Side-chain replacements in an antibody Fv designed against a MoaD/ThiS family protein

The starting design is an antibody Fv modelled across one face of a MoaD/ThiS family protein from Halobacteriales. All structures and effects described here come from prediction, not measurement, and real binding may differ.

Target sequence: MRTEFVLRGTLADAVDAGAEAVSLERDVAGETVGAAVETLTDAYPALEPLVLDSKGRLRAHLALRRDGEDVRDGAWLATPLAAGERLELEPGTKGGC

Starting design: VH: QVQLQESGPGLVAPSQSLSITCTVSGFSSTIYIDNWVRQPPGKGLEWLGMIASKGDTYYNSALKSRLSISKDNSKSQVFLKMNSLHTDDTARYYCARIDKSEDIYWGQGTTLTVSS VL: DIVLTQSPASLSASVGETVTITCRASGNIFKDLAWYQQKQGKSPQLLVYYARYLEDGVPSRFSGSGSGTQYSLKINSLQPEDFGSYYCQHFYSLPWTFGGGTKLEIK

In silico complex, binder last:
Amino acid sequence: MRTEFVLRGTLADAVDAGAEAVSLERDVAGETVGAAVETLTDAYPALEPLVLDSKGRLRAHLALRRDGEDVRDGAWLATPLAAGERLELEPGTKGGC
Amino acid sequence: QVQLQESGPGLVAPSQSLSITCTVSGFSSTIYIDNWVRQPPGKGLEWLGMIASKGDTYYNSALKSRLSISKDNSKSQVFLKMNSLHTDDTARYYCARIDKSEDIYWGQGTTLTVSS
Amino acid sequence: DIVLTQSPASLSASVGETVTITCRASGNIFKDLAWYQQKQGKSPQLLVYYARYLEDGVPSRFSGSGSGTQYSLKINSLQPEDFGSYYCQHFYSLPWTFGGGTKLEIK
């Protein structure tokens, strides 16, 4: 299914040097946000360390939103995708210590 | 440290209902998913369902009609309810929390025996 | 629903041997797979996340691999503490499901 990825901040810079935002379209073979993440990081290996930590989890400060809602408020990577949906990935600010 | 503790009735008759409570301590984030998993004696693990931090629930497809998961944030408790118990529901029941970093914390489990 | 088929169901091995446990999914799960170890009488403990990433504190003799529908957990140079049960679990889509388990016993 066709999925739009909106990358912001350092994620955008990793795909297009100097960019603050990048919009990418990819065909995702699966039906969930998790399949979309795999599709994205397979296509752009430089994104993998920015999206996943060394234990394979979504980085804690990364916001991943479907239709403006963070997937962590719902079913996380198992969140269903529909064709033509838009996923926004935004690096968070560092939290306080 | 994060700790989860299940408590339940231990022994219940067939056709009755089950209520198990998971009490969570040492956890400060409002972003998490709470899961229920069971394990029949000598058998494998079976996922029962989950409740997201916003309260949305998702269930095992085969058991959905008999399950209800809820929570009470003021008591840091998550509840599993199951109706119409059968002897095949005899198992150890676990709660497990996945935090914002996707780390998973398990309770020790509590045993339910369904017997007449 | 995605069904996970683990193989073998049980395995006897000696300390120092290398073993491989497999998990086959009924459909593509896009590496959304975890491996758990469960020692008798204990809660499950996560070993591997996203098919190949080791959890902190897990010895490097453990390794996960695979993609699509085929996944493996390999244990090199078995140690006495490695005996127990092993489960794969997918988190690709709801409902989540576990494999049937593999019991690893000392020979």
């Amino acid at each position: 299914m066709r999925t739009e990825f909106v990358l912001r901040g350092t994620l955008a810079d990793a795909v297009d040097a100097g960019a603050e935002a990048v919009s990418l379209e990819r065909d995702v073979a699966g039906e969930t946000v998790g399949a979309a993440v795999e599709t994205l990081t397979d296509a752009y290996p430089a994104l993998e360390p920015l999206v996943l930590d060394s234990k394979g989890r979504l980085r804690a400060h990364l916001a991943l939103r479907r239709d403006g809602e963070d997937v962590r408020d719902g079913a996380w990577l198992a969140t269903p995708l529909a064709a033509g949906e838009r996923l926004e990935l935004e690096p968070g600010t560092k939290g306080g210590c | 440290q994060v700790q989860l503790q299940e408590s339940g009735p231990g022994l219940v008759a067939p056709s009755q209902s089950l209520s198990i409570t998971c009490t969570v301590s040492g956890f400060s984030s409002t972003i998490y998913i709470d899961n229920w998993v069971r394990q029949p004696p000598g058998k494998g693990l079976e996922w029962l369902g989950m409740i997201a931090s916003k309260g949305d629930t998702y269930y095992n497809s085969a058991l959905k009609s008999r399950l209800s998961i809820s929570k009470d944030n003021s008591k840091s408790q998550v509840f599993l309810k199951m109706n119409s118990l059968h002897t095949d529901d005899t198992a150890r029941y676990y709660c497990a929390r996945i935090d914002k970093s996707e780390d998973i914390y398990w309770g020790q489990g509590t045993t339910l025996t369904v017997s007449s | 629903d995605i069904v996970l088929t683990q193989s073998p169901a049980s395995l006897s091995a000696s300390v120092g041997e290398t073993v491989t446990i497999t998990c086959r999914a009924s459909g593509n799960i896009f590496k959304d797979l975890a491996w758990y170890q469960q020692k008798q009488g204990k809660s499950p403990q996560l070993l591997v996340y996203y098919a190949r990433y080791l959890e902190d504190g897990v010895p490097s003799r453990f390794s996960g691999s695979g993609s699509g529908t085929q996944y493996s957990l390999k244990i090199n140079s078995l140690q006495p503490e490695d005996f127990g049960s092993y489960y794969c679990q997918h988190f690709y889509s709801l409902p989540w499901t576990f494999g049937g388990g593999t019991k690893l016993e000392i020979k």

Numbering is sequential along each chain; H: and L: mark the binder's heavy and light chains, and unprefixed residues are the target's. CDR-H1 and CDR-H2 lie against Arg72 to Trp76, CDR-H3 and CDR-L2 meet the loop bearing Lys55 and Arg57, and CDR-L1 and CDR-L3 cover Ala29 to Glu38. Each variant is built on and compared with the incumbent, the best design so far.

1. H:I33L alters a CDR-H1 isoleucine resting against Trp76. Engineered into the starting design, it is predicted to tighten binding, and the variant becomes the incumbent. Leucine keeps the contact, and H:Ile31 now also reaches Trp76. Moving the side-chain branch outward probably improves the fit against the indole ring.

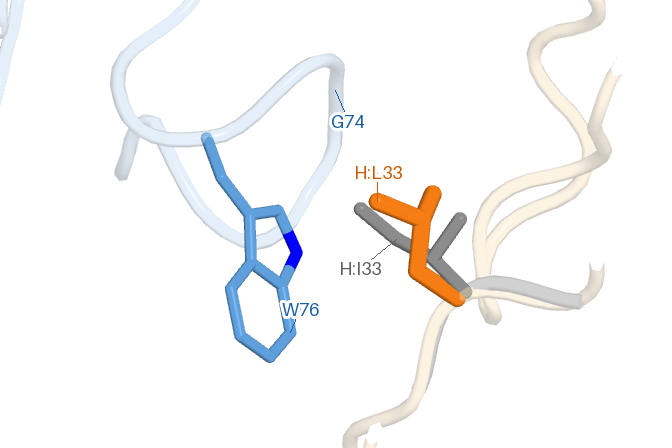
H:I33L beside Gly74 and Trp76, with the old side chain gray, the new one orange and target residues blue. Each close-up shows one of several predicted models, with close polar atoms joined by dashes; the description keeps to bonds found in a majority of the models.

2. H:L33V+H:D56V changes that leucine and a CDR-H2 aspartate grazing Asp73 and Gly74. Once both are introduced, the binder is predicted to be far weaker. The model cannot place it reliably. Valine may be too short to cover Trp76, although either replacement could be responsible.

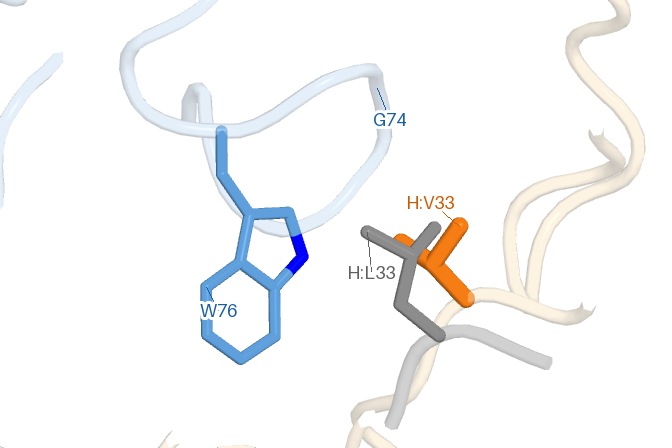
H:L33V with Gly74 and Trp76.

3. H:Y58R+L:Y49F replaces a CDR-H2 tyrosine lying against Ala75 and a framework tyrosine against Arg57. The pair is expected to lower affinity greatly. No dependable complex emerges, leaving it unclear whether exchanging a ring for a charge or removing a hydroxyl does the harm.

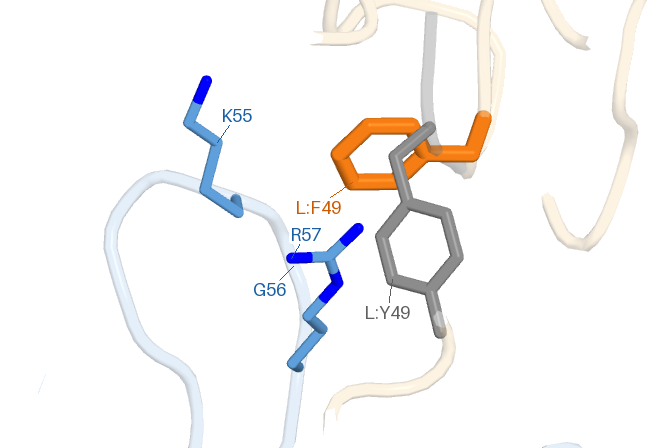
L:Y49F with Lys55, Gly56 and Arg57.

4. H:I31G removes a CDR-H1 side chain contacting Arg72 and Trp76. Predicted binding by this variant trails that of the incumbent. Glycine only brushes those residues and Asp73, so the likely cost is lost nonpolar surface, perhaps with added loop flexibility.

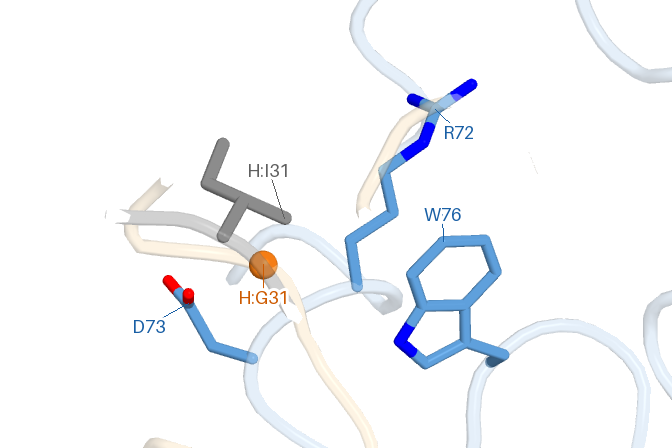
H:I31G with Arg72, Asp73 and Trp76.

5. L:F30T+L:Y92S replaces two aromatics: L:Phe30 covers Ala29, Gly30, Ala35 and Glu38, while L:Tyr92 lies against Thr32 and hydrogen-bonds to it and to the Glu31 backbone. Engineered into the incumbent, the pair is predicted to loosen binding severely. The binder's position becomes uncertain, plausibly because small polar residues cannot cover the same surface.

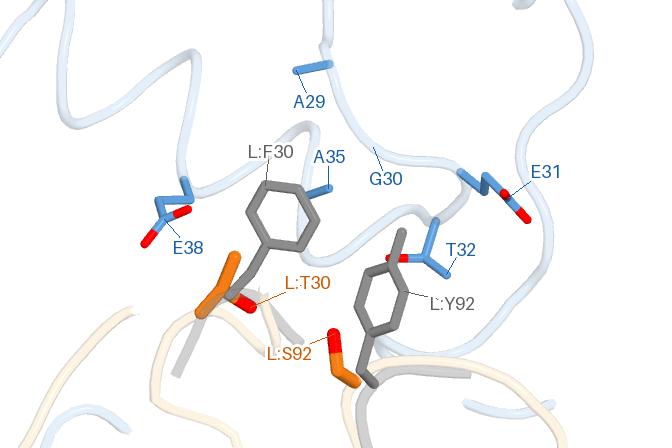
L:F30T+L:Y92S with Ala29 to Thr32, Ala35 and Glu38.

6. L:K31L alters a CDR-L1 lysine that forms a salt bridge with Glu38 in the starting design but only grazes it in the incumbent. With leucine introduced, the binder is predicted to be much weaker. No trustworthy arrangement is found. So light a contact hardly explains this, though a positive charge probably suits the acidic helix.

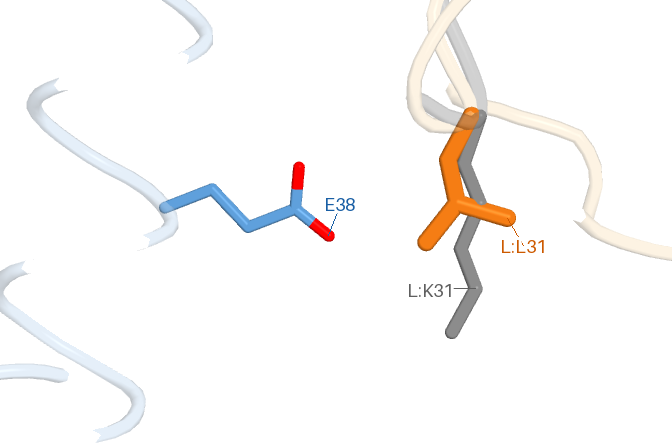
L:K31L with Glu38.

7. H:S101A+L:D56G changes a CDR-H3 serine skimming Arg57 and Ala60 and a CDR-L2 aspartate paired with Lys55. The combination is expected to lower affinity. The alanine backbone hydrogen-bonds to Arg57, L:Tyr49 reaches Lys55 and L:Trp96 reaches Ala78, but glycine has no stable contact. The lost salt bridge may outweigh these gains.

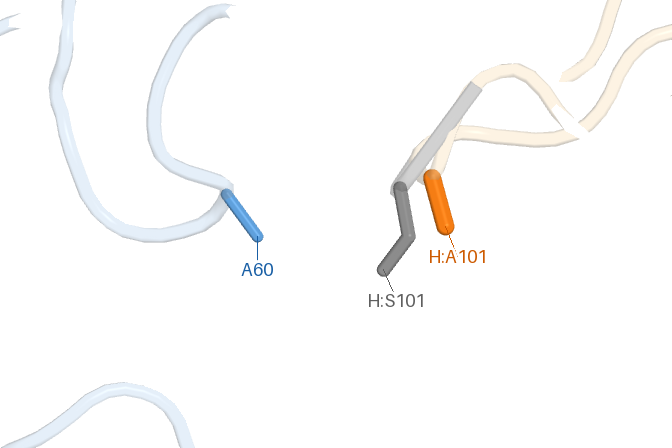
H:S101A with Ala60.

8. L:Y53Q+L:E55D alters a CDR-L2 tyrosine lying along Ser54 to Gly56 and a glutamate salt-bridged to Arg57. Modelled binding falls far behind that of the incumbent. The complex cannot be placed with confidence. Glutamine lacks the flat ring and aspartate has less reach, and either could weaken the hold on this loop.

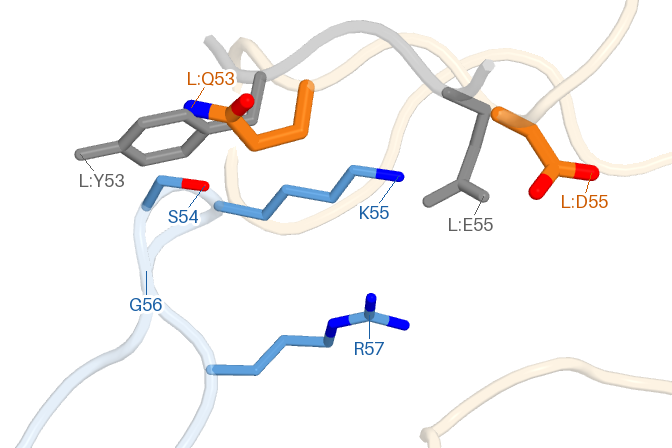
L:Y53Q+L:E55D with Ser54 to Arg57.

9. L:D56N neutralizes the aspartate paired with Lys55. Engineered into the incumbent, it is predicted to loosen binding. A hydrogen bond replaces the salt bridge, and H:Ile31 loses contact with Trp76. Since asparagine is nearly the same size, the charge appears to matter, consistent with the earlier glycine variant.

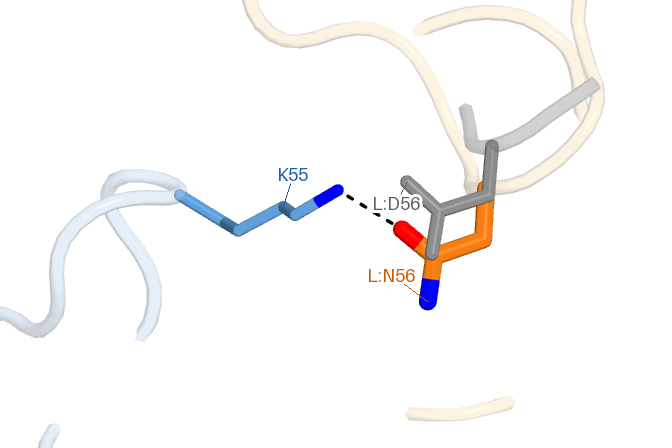
L:D56N with Lys55.

10. L:D32N+L:L94I changes a CDR-L1 aspartate with no stable target contact and a CDR-L3 leucine brushing Ala75 and Ala78. Once both are introduced, the binder is predicted to be far tighter, and it becomes the incumbent. Asparagine settles against Gly34, isoleucine against Ala78, and L:Phe91 against Leu77. A neutral amide is probably easier to bury than a carboxylate, and isoleucine may fit better, but their contributions cannot be separated.

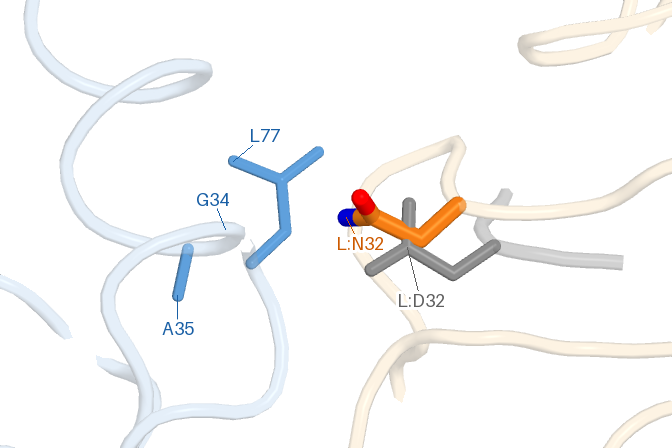
L:D32N with Gly34, Ala35 and Leu77.

11. H:Y32F removes the hydroxyl from a CDR-H1 tyrosine at the edge of Trp76. It is expected to leave affinity about the same, and the incumbent stays. Phenylalanine makes equally marginal contact, suggesting that the hydroxyl contributes little.

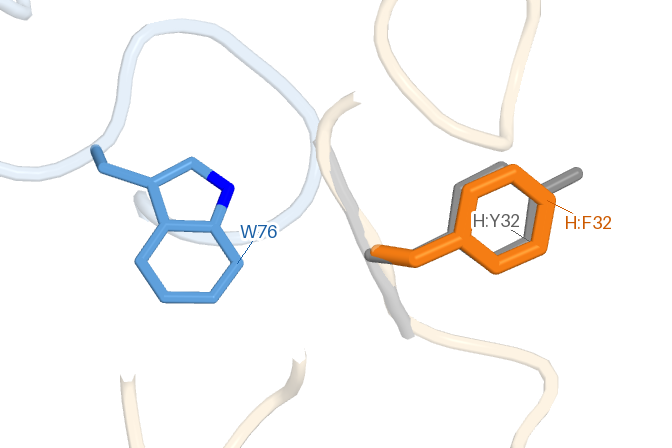
H:Y32F with Trp76.

12. L:N32P+L:F91Y alters the residues now resting against Gly34 and Leu77. Predicted binding falls short of the incumbent's. Both new residues merely skim Leu77. L:Tyr49 gains contact with Lys55, but the H:Asp103–Lys55 and L:Lys31–Asp42 salt bridges disappear, as does a backbone hydrogen bond from H:Glu102 to Arg57. Proline's rigidity or the added hydroxyl may shift the whole interface.

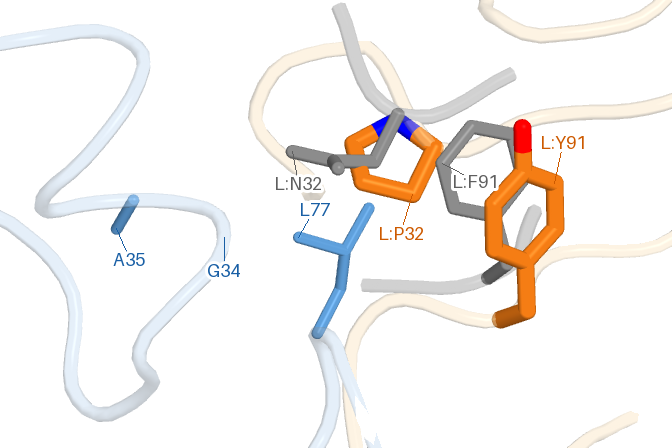
L:N32P+L:F91Y with Gly34, Ala35 and Leu77.

13. L:Y53K replaces the tyrosine that lines Ser54 to Gly56 and here hydrogen-bonds to Glu48. Engineered into the incumbent, it is predicted to loosen binding. Lysine touches only Lys55, and although H:Lys100 reaches Ala60, L:Arg52 loses its salt bridge to Glu48. As the glutamine variant also hints, this loop seems to prefer a broad ring to a flexible polar chain.

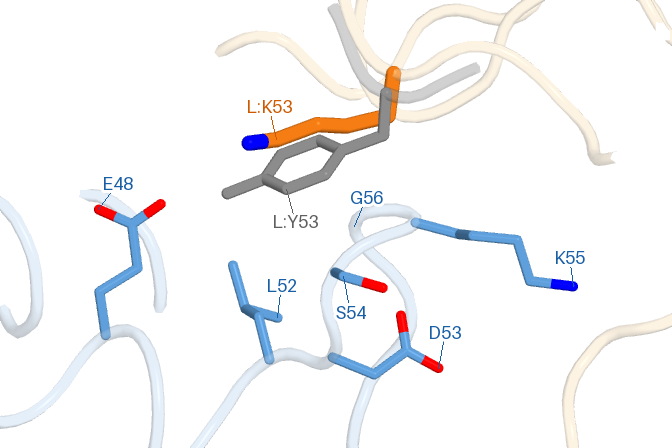
L:Y53K with Glu48 and Leu52 to Gly56.

14. H:K54E+L:S93G changes a CDR-H2 lysine salt-bridged to Asp73 and a CDR-L3 serine grazing Thr32 and Ala78. With both introduced, the binder is predicted to be weaker. Glycine keeps the same faint contacts, while glutamate puts a negative charge against Asp73. Repulsion is the likelier cause, though it is not isolated.

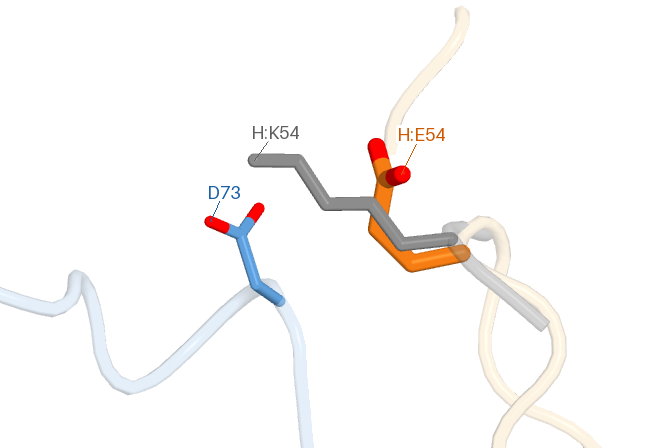
H:K54E with Asp73.

15. L:F30V shrinks the residue covering Ala29, Gly30, Ala35 and Glu38. It is expected to lower affinity sharply. Valine retains only Ala35 and Glu38. Its neighbours rearrange, with L:Arg52 gaining a salt bridge to Glu38 and L:Lys31 losing one to Asp42. In keeping with the threonine variant, a large ring seems necessary to span loop and helix.

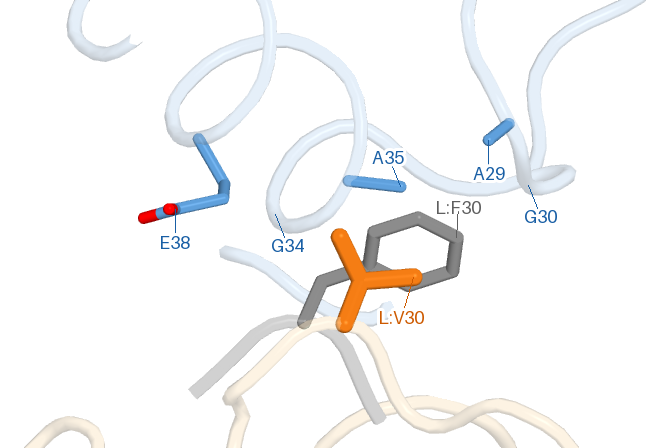
L:F30V with Ala29, Gly30, Gly34, Ala35 and Glu38.

16. H:S101D puts a charge on the CDR-H3 position skimming Arg57 and Ala60. Predicted binding surpasses that of the incumbent, and the variant takes its place. Aspartate only brushes Asp53, Arg57 and Ala60, while H:Lys100 gains contact with Ala60 and L:Tyr92 with Ala35. Its own contacts do not explain the gain, which may reflect loop shape or longer-range attraction to Arg57.

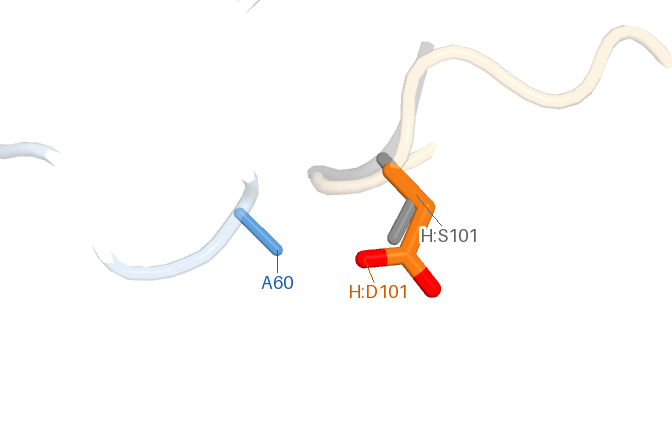
H:S101D with Ala60.

The best design carries H:I33L+H:S101D+L:D32N+L:L94I. It is predicted to bind far more tightly than the starting design, with a confidently modelled interface.

Final design: VH: QVQLQESGPGLVAPSQSLSITCTVSGFSSTIYLDNWVRQPPGKGLEWLGMIASKGDTYYNSALKSRLSISKDNSKSQVFLKMNSLHTDDTARYYCARIDKDEDIYWGQGTTLTVSS VL: DIVLTQSPASLSASVGETVTITCRASGNIFKNLAWYQQKQGKSPQLLVYYARYLEDGVPSRFSGSGSGTQYSLKINSLQPEDFGSYYCQHFYSIPWTFGGGTKLEIK

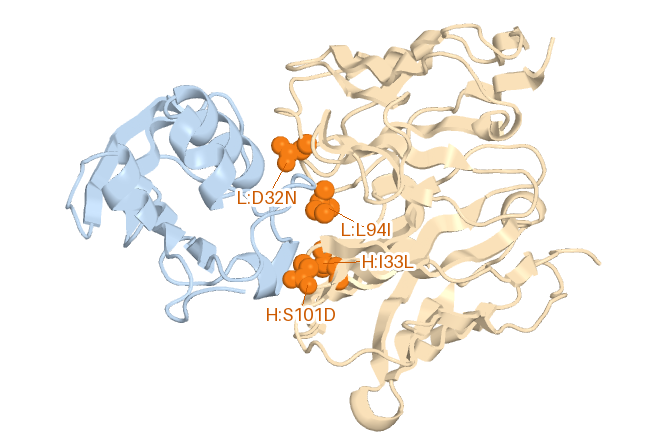
The final complex, with the target pale blue, the binder pale orange and side chains differing from the start as orange spheres.

Against this target, the predictions favor nonpolar cover for Arg72 and Trp76 from H:Ile31 and H:Leu33, and aromatic rings at L:Phe30, across Ala29 to Glu38, and L:Tyr53, along Ser54 to Gly56. They also favor matched charges: L:Lys31 by the acidic helix, L:Asp56 at Lys55, and an aspartate at H:101 near Arg57. Evidence from paired replacements supports L:Asn32, L:Phe91 and L:Ile94 against Gly34, Leu77 and Ala78, and, less directly, keeping H:Lys54, H:Tyr58, L:Tyr49, L:Glu55 and L:Tyr92. H:Glu102 and H:Asp103 also hold the basic loop but are untested. The predictions disfavor shrinking the nonpolar contacts, replacing those rings with small or flexible residues, and neutralizing or reversing a charge that faces its opposite.